# Designing a minibinder against a bacterial thiol:disulfide interchange protein

The target is a bacterial thiol:disulfide interchange protein.

Target sequence: MSIRLSASFRSLLLGATCSLLAASIAVADTPAAASATDSARIEGAGAQAVERLARLRPDIPVVRVSASPLPGIVALEVSGGTILYATEDGRYLFAGDLYELTETDLVNVAEAGRVDERREALASIDPASMIIFPATGVRRASINVFTDVDCGYCRKLHLEVPALNAMGIEVRYLGFPRAGVGSESYDRIVSAWCAKDPRDALTRVKAGEDIPAASCDNRIAEHYGLGQTMGVEGTPAIVLEDGRLLPGYVPADRVAAALGLAPEADAGG

Starting binder sequence: MSREERREALRRLYLFLMKQKREEMEIYQDAIDYAIEDGGDPREIAAYRRQFNRLKAEYEFLLRSYKRQFQ

Predicted structure:
Amino acid sequence: MSIRLSASFRSLLLGATCSLLAASIAVADTPAAASATDSARIEGAGAQAVERLARLRPDIPVVRVSASPLPGIVALEVSGGTILYATEDGRYLFAGDLYELTETDLVNVAEAGRVDERREALASIDPASMIIFPATGVRRASINVFTDVDCGYCRKLHLEVPALNAMGIEVRYLGFPRAGVGSESYDRIVSAWCAKDPRDALTRVKAGEDIPAASCDNRIAEHYGLGQTMGVEGTPAIVLEDGRLLPGYVPADRVAAALGLAPEADAGG
Amino acid sequence: MSREERREALRRLYLFLMKQKREEMEIYQDAIDYAIEDGGDPREIAAYRRQFNRLKAEYEFLLRSYKRQFQ
């Protein structure tokens, strides 16, 4: 914790959602005002690189500028997901991956950045807006599942929720109507979320049952938008607490393995 | 470090980088296979194929570089 009358806060641990919790995570470092100043500086420096690239190579459509861990170097996201790194004046580009050598790993910087952004975005979500199936006994981990109601593999994953819960894994559902906000799937998702017993309603609607139409203040449009921002392109999609994205259906034992929660039975022999 | 040790370190680096790309490709291949089995929403399949193809191109670049240096 750093409480300073001037700017103070912590690292860039929450990408798109960091603003939500900036005040609650207290710290020694340069504060939230310093973080805002750093963001503004990056945008200004990136503007020269973007302007030069747009002038000299309009065939390379930059859609976003962000910080890099290298002083004087910015990250340029090109349409389609490729990351280029550039000097602030835009005179030099690096094409390829940037890796950080750590004590234990070779970490891809662009992928770690996406992972951090997802973790931060998830931290911004009020747990009361999710349908949560808690772990049996002691919670060892949680997963965030973007789900739709007319989705066969979403139903298949849902049938595995009791097994996940028995392994100590809490399942947190976010709504992701693939047909979009305002669709029939959206309305059915809202009805499940707004039901008297949302867990039962979600289970029944995923099984193909009709449920009573219901409405309430809800965050399904926000869930949908956050999923798109995190790179959710279909359902089901699992975002782990650390921000790793598992697209599509993943069986419960592979989810547990991704969390480091191997079955009690030894994998030896 | 000897010249031979540096060359072997570079070889291991290439193999590590290629392995990371292959693991990501497998994730998207599984997502494609499941989407097809689930009724084949063309938009989902197309989105996963774009990610798979991007990763495949990155892998093939690494593989060509590896072959130039070690084969």

All structures and binding effects here are computed, and none has been measured.

## Candidate 1

Problem: The starting binder is the first working design. On its first helix, Y28 packs against target P247, while D38 lies against target G152 and Y153 and hydrogen-bonds to their backbone. What does Y28M/D38Q do?

Solution: It underperforms in silico. No reliable pose emerges, so the cause could be the missing ring, the missing carboxylate or both.

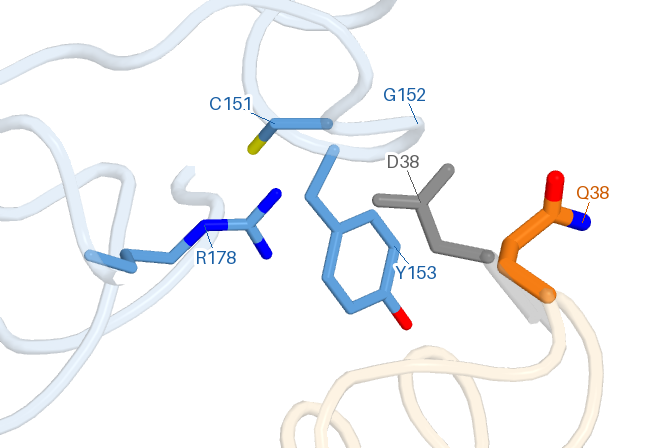
D38Q near target G152 and Y153, with the old side chain gray, the new one orange and target residues blue. Only one of the repeated predictions is pictured each time, with dashes for its possible hydrogen bonds; the discussion ignores those that don't recur across predictions.

## Candidate 2

Problem: Binder L17 rests on target Y99, and binder E37 both packs against and hydrogen-bonds to target Y153. How does L17I/E37V fare?

Solution: Predicted affinity is lower, and the binder's placement is uncertain. Valine cannot make the side-chain hydrogen bond, and both β-branched residues may suit the helix less well.

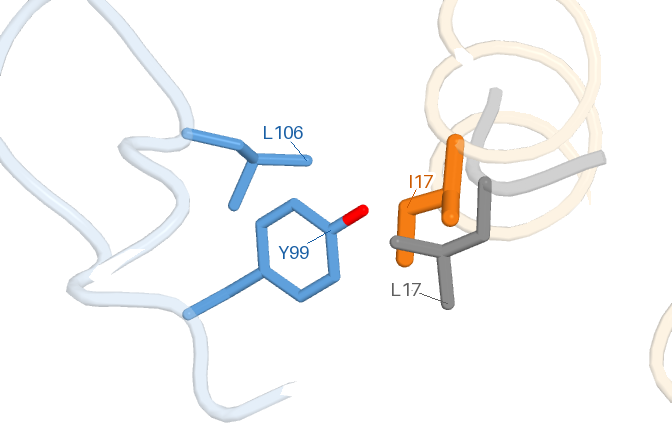
L17I near target Y99 and L106.

## Candidate 3

Problem: Binder F16 packs against target L106, and binder Y34 against target Y153 and Y249. What follows from F16H/Y34Q?

Solution: The pair is predicted to be beneficial and becomes the working design. H16 only grazes target D105. Q34 keeps both tyrosine contacts, adds target G248 and hydrogen-bonds to the Y249 backbone, while binder Y48 gains contact with target G234. The new bond may explain the gain, though neither mutation is tested alone.

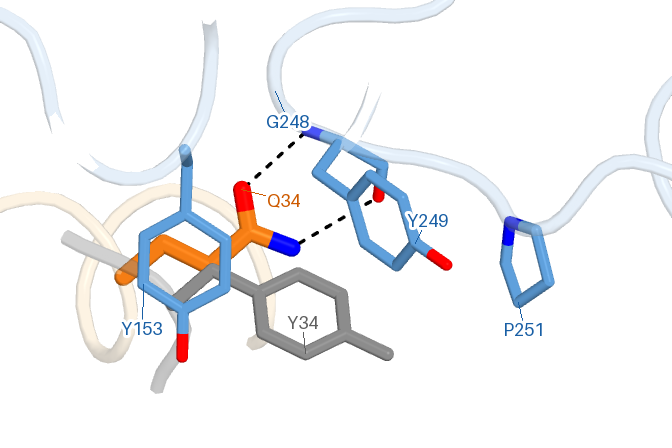
Y34Q near target Y153, G248 and Y249.

## Candidate 4

Problem: On the binder's second helix, R54 lies against target G81 and T82, close to the like-charged target R114. Does R54W help?

Solution: Predicted affinity is lower, so R54 stays. Tryptophan touches only T82, and binder Y48 loses target G234. The lost packing apparently outweighs any relief from repulsion.

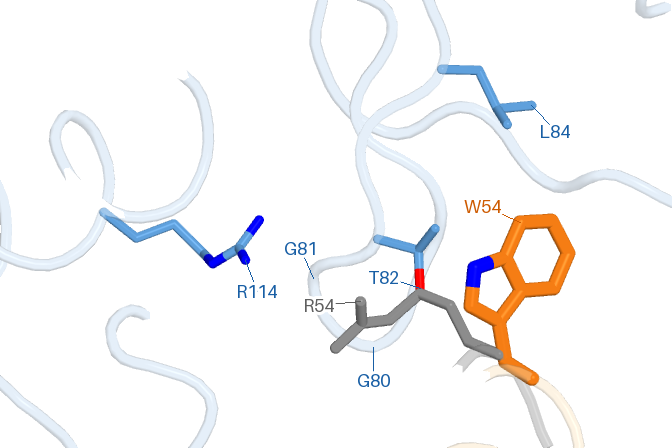
R54W near target G81, T82 and R114.

## Candidate 5

Problem: Binder L55, also on the second helix, has no lasting target contact. What does L55Y change?

Solution: This candidate outperforms the working design in silico and replaces it. Y55 packs against and hydrogen-bonds to target E111, which also gains a salt bridge with binder R54. Tyrosine probably supplies the reach and the donor that leucine lacks.

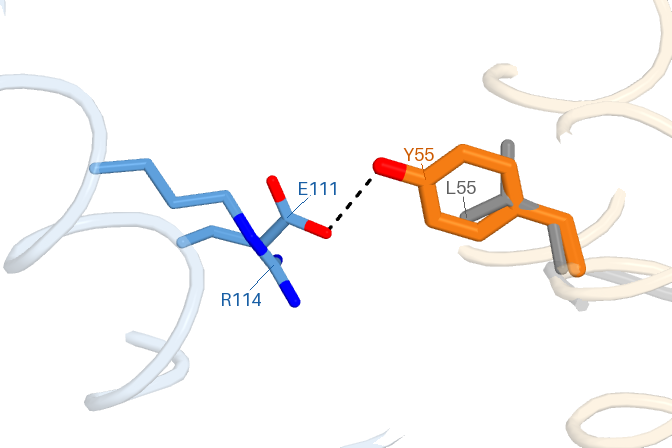
L55Y near target E111 and R114.

## Candidate 6

Problem: D41, in the loop between the binder's helices, holds no steady contact with the target. How does D41P fare?

Solution: Predicted affinity is higher, and the mutation is carried forward. P41 packs against target R178, and its ring may also stiffen the loop.

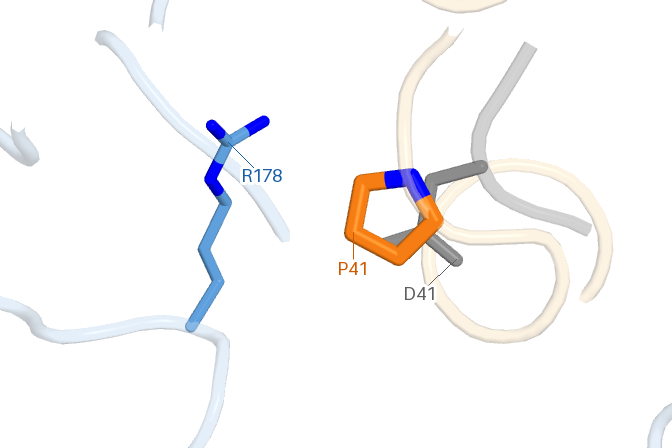
D41P near target R178, with the old binder laid onto the new pose.

## Candidate 7

Problem: Binder Q20 brushes target Y99, D105 and L106. Binder Q34 contacts target Y153, G248 and Y249, including the Y249 backbone bond. What does Q20G/Q34F do?

Solution: It is predicted to be deleterious. G20 has no steady partner, and F34 keeps only the tyrosine packing. Binder D30 gains a salt bridge with target R254, but binder A31 and Y48 leave target P247, and binder Q51 loses its bond to target E233. Both the lost backbone bond and a helix loosened by glycine could contribute.

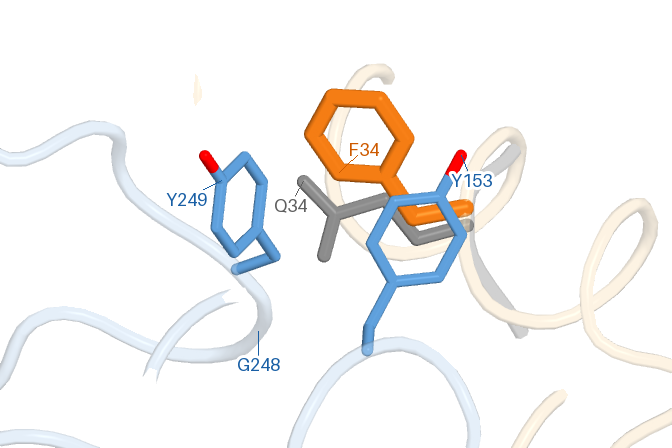
Q34F near target Y153, G248 and Y249.

## Candidate 8

Problem: Binder E44 forms a salt bridge with target R178, packs against G234 and hydrogen-bonds to the T235 backbone. What is the effect of E44L?

Solution: Predicted affinity is far lower. Leucine packs against target E233 and G234 but makes neither polar link. The pose shifts, parting binder D38 from target G152 and binder P41 from target R178. The glutamate seems to anchor this region.

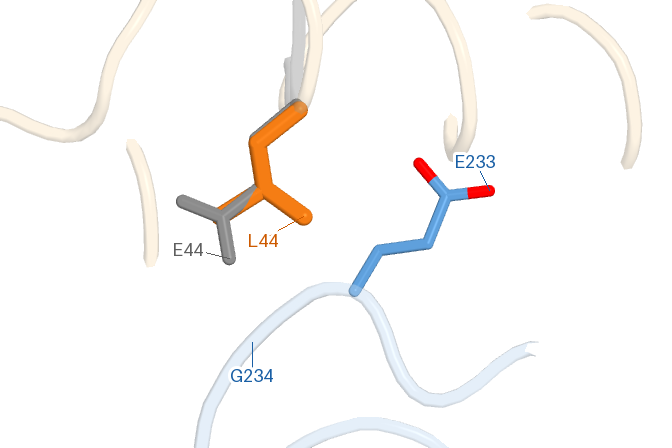
E44L near target E233 and G234, with the old binder laid onto the new pose.

## Candidate 9

Problem: P42 begins the binder's second helix and has no stable target contact. Does P42M matter?

Solution: It is predicted to be neutral and is not kept. Methionine finds no partner either, which probably explains the indifference.

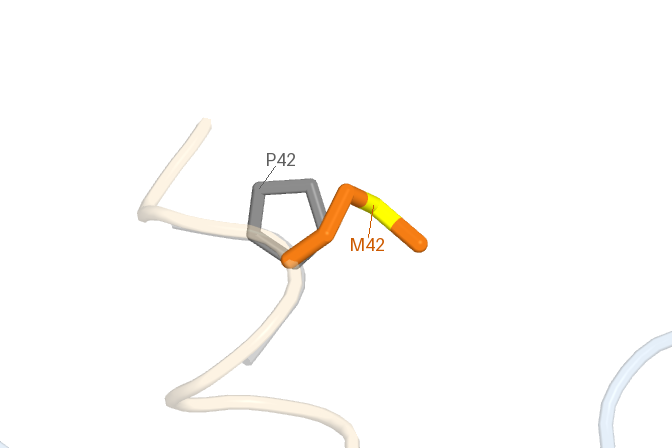
P42M, with no target residue close enough to draw.

## Candidate 10

Problem: Binder Q34 nestles against target Y153, G248 and Y249 and bonds to the Y249 backbone. How does the shorter amide of Q34N compare?

Solution: It underperforms in silico. N34 packs against and hydrogen-bonds to Y153 but misses G248 and Y249. Binder A31 and Y48 lose target P247, and binder R54 loses its bridge to target E111. Glutamine's length appears to matter as well as its amide.

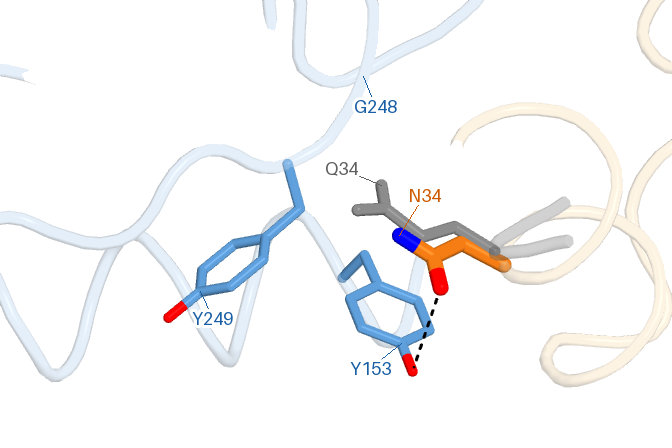
Q34N near target Y153, G248 and Y249.

## Candidate 11

Problem: Binder Q34 holds the target's Y249 backbone, and binder P41 rests on target R178. What happens with Q34F/P41D?

Solution: The pair is predicted to be strongly deleterious. F34 packs against target Y153 and Y249 without the bond, and D41 has no steady partner. In the shifted pose, binder L17 and D30 gain contacts while Y48, Q51 and R54 lose some. Removing the features of two earlier gains may compound the cost.

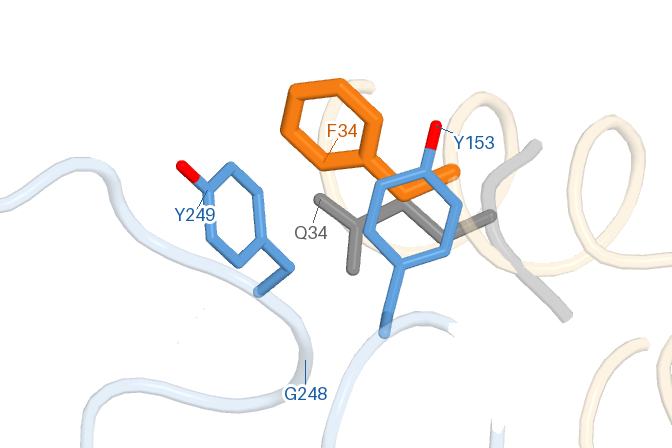
Q34F near target Y153, G248 and Y249.

## Candidate 12

Problem: Binder R43 hydrogen-bonds to the backbone of target R178. What does R43K do?

Solution: Predicted affinity is essentially unchanged, and R43 stays. Lysine makes no lasting contact, suggesting that the bond contributes little.

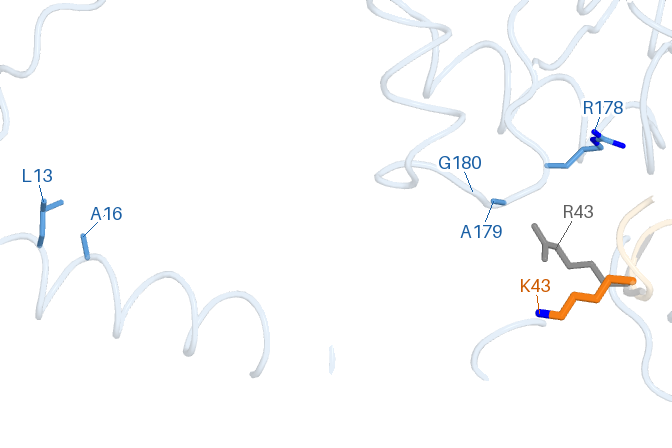
R43K near target R178, A179 and G180.

## Candidate 13

Problem: Binder K21 forms a salt bridge with target D97, and binder A47 packs against target E233. How does K21N/A47L fare?

Solution: It underperforms by a wide margin in silico. N21 loses the bridge, while L47 still touches E233. The pose moves, bringing binder L17 onto target L106 and binder R54 off target G81. Lost charge pairing or added bulk could be responsible.

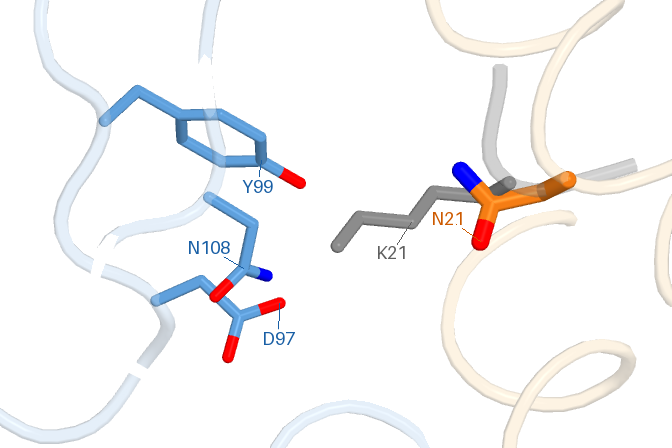
K21N near target D97, Y99 and N108.

## Candidate 14

Problem: F61, on the binder's second helix, has no persistent target contact. Does F61I make a difference?

Solution: The mutation is predicted to be neutral and is set aside. Isoleucine also stays clear of the target, so this hydrophobic swap probably leaves the interface undisturbed.

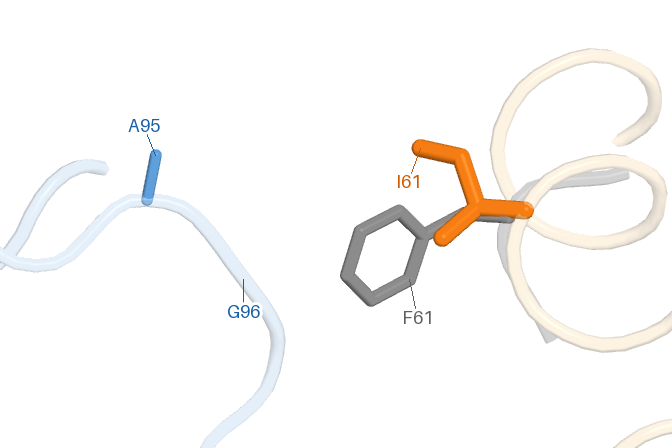
F61I near target A95 and G96.

## Candidate 15

Problem: Binder L17 packs against target Y99, and binder E44 engages target R178, G234 and T235. What results from L17I/E44K?

Solution: Predicted affinity is much lower, with no dependable pose. Lysine would plausibly be repelled by R178, but L17I also appears in candidate 2 and may share the blame.

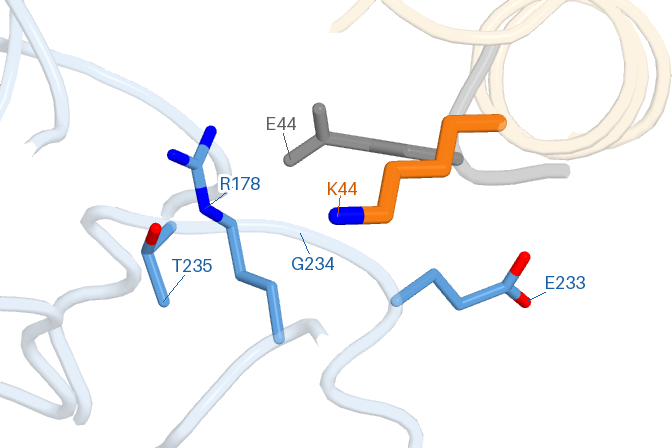
E44K near target R178, E233, G234 and T235.

## Candidate 16

Problem: Binder E44 links target R178 with the T235 backbone while touching G234. What does E44D, with the same charge, do?

Solution: It is predicted to be deleterious. D44 retains only the G234 packing, so aspartate seems too short for either polar link.

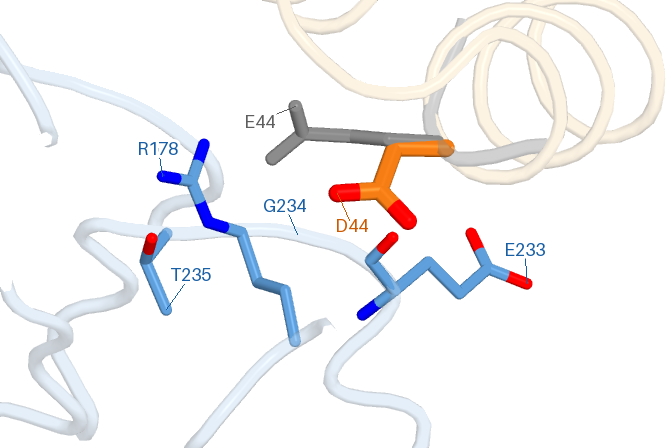
E44D near target R178, G234 and T235.

## Candidate 17

Problem: Binder E44 holds target R178 and T235, and binder Y55 packs against and bonds to target E111. How does E44D/Y55D compare?

Solution: In silico, it underperforms severely. D44 again touches only target G234, and D55 has no steady contact. Binder R54 leaves target G81, E111 and R114 and bonds to the G80 backbone, while binder H16 meets target L106. The drop exceeds that of E44D alone, implicating Y55D, perhaps because an acid now faces E111.

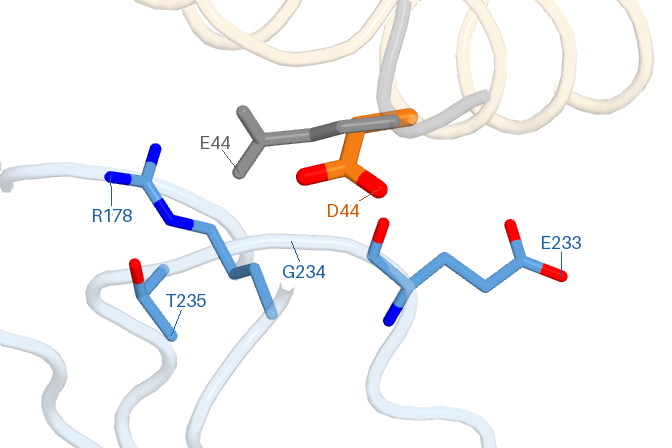
E44D near target R178, G234 and T235.

## Candidate 18

Problem: Binder I27 packs against target P247, and binder A47 against target E233. What does I27L/A47G do?

Solution: It outperforms the working design in silico and is adopted. L27 keeps the P247 contact, though binder Y48 loses it. G47 only skims E233, which gains a salt bridge with binder R50. Glycine may make room for that bridge, or leucine may suit the helix better; the two are not tested separately.

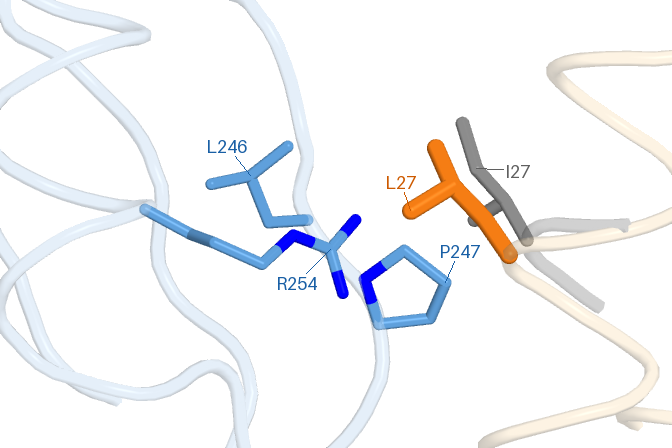
I27L near target L246, P247 and R254.

## The best design and what the target wants

Candidate 18 is the best overall, carrying F16H/I27L/Y34Q/D41P/A47G/L55Y. Its modelled interface is confident, and its predicted affinity is far higher than the starting binder's.

Final binder sequence: MSREERREALRRLYLHLMKQKREEMELYQDAIDQAIEDGGPPREIAGYRRQFNRYKAEYEFLLRSYKRQFQ

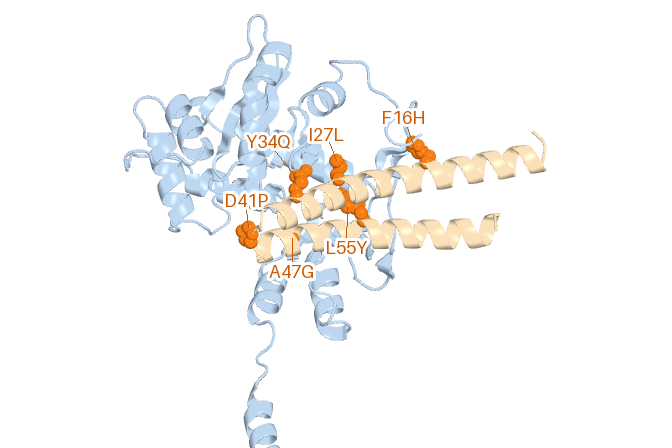
The final complex, with the target pale blue, the binder pale orange and side chains that differ from the start as orange spheres.

The predictions favor polar side chains of the right reach: binder E44 for target R178 and the T235 backbone, binder Q34 for the target's Y249 backbone, and binder Y55 and R54 for target E111. They also favor proline at binder position 41, against target R178.

Other features are supported only by modelled contacts or paired mutations. Binder L13 and L17 provide hydrophobic packing on target L106 and Y99, as binder L27, Y28 and A31 do on target P247. Binder acids E37 and D38 hold the target's G152–Y153 segment, and binder K21 pairs with target D97. Binder Y48, R50 and Q51 engage target E233, beside a small residue at binder position 47.

On the binder, the predictions argue against shortening Q34 or E44, an aromatic ring at 34, a nonpolar or positive residue at 44, tryptophan at 54 and an acid at 55. The swaps tried at 42, 43 and 61 make little predicted difference.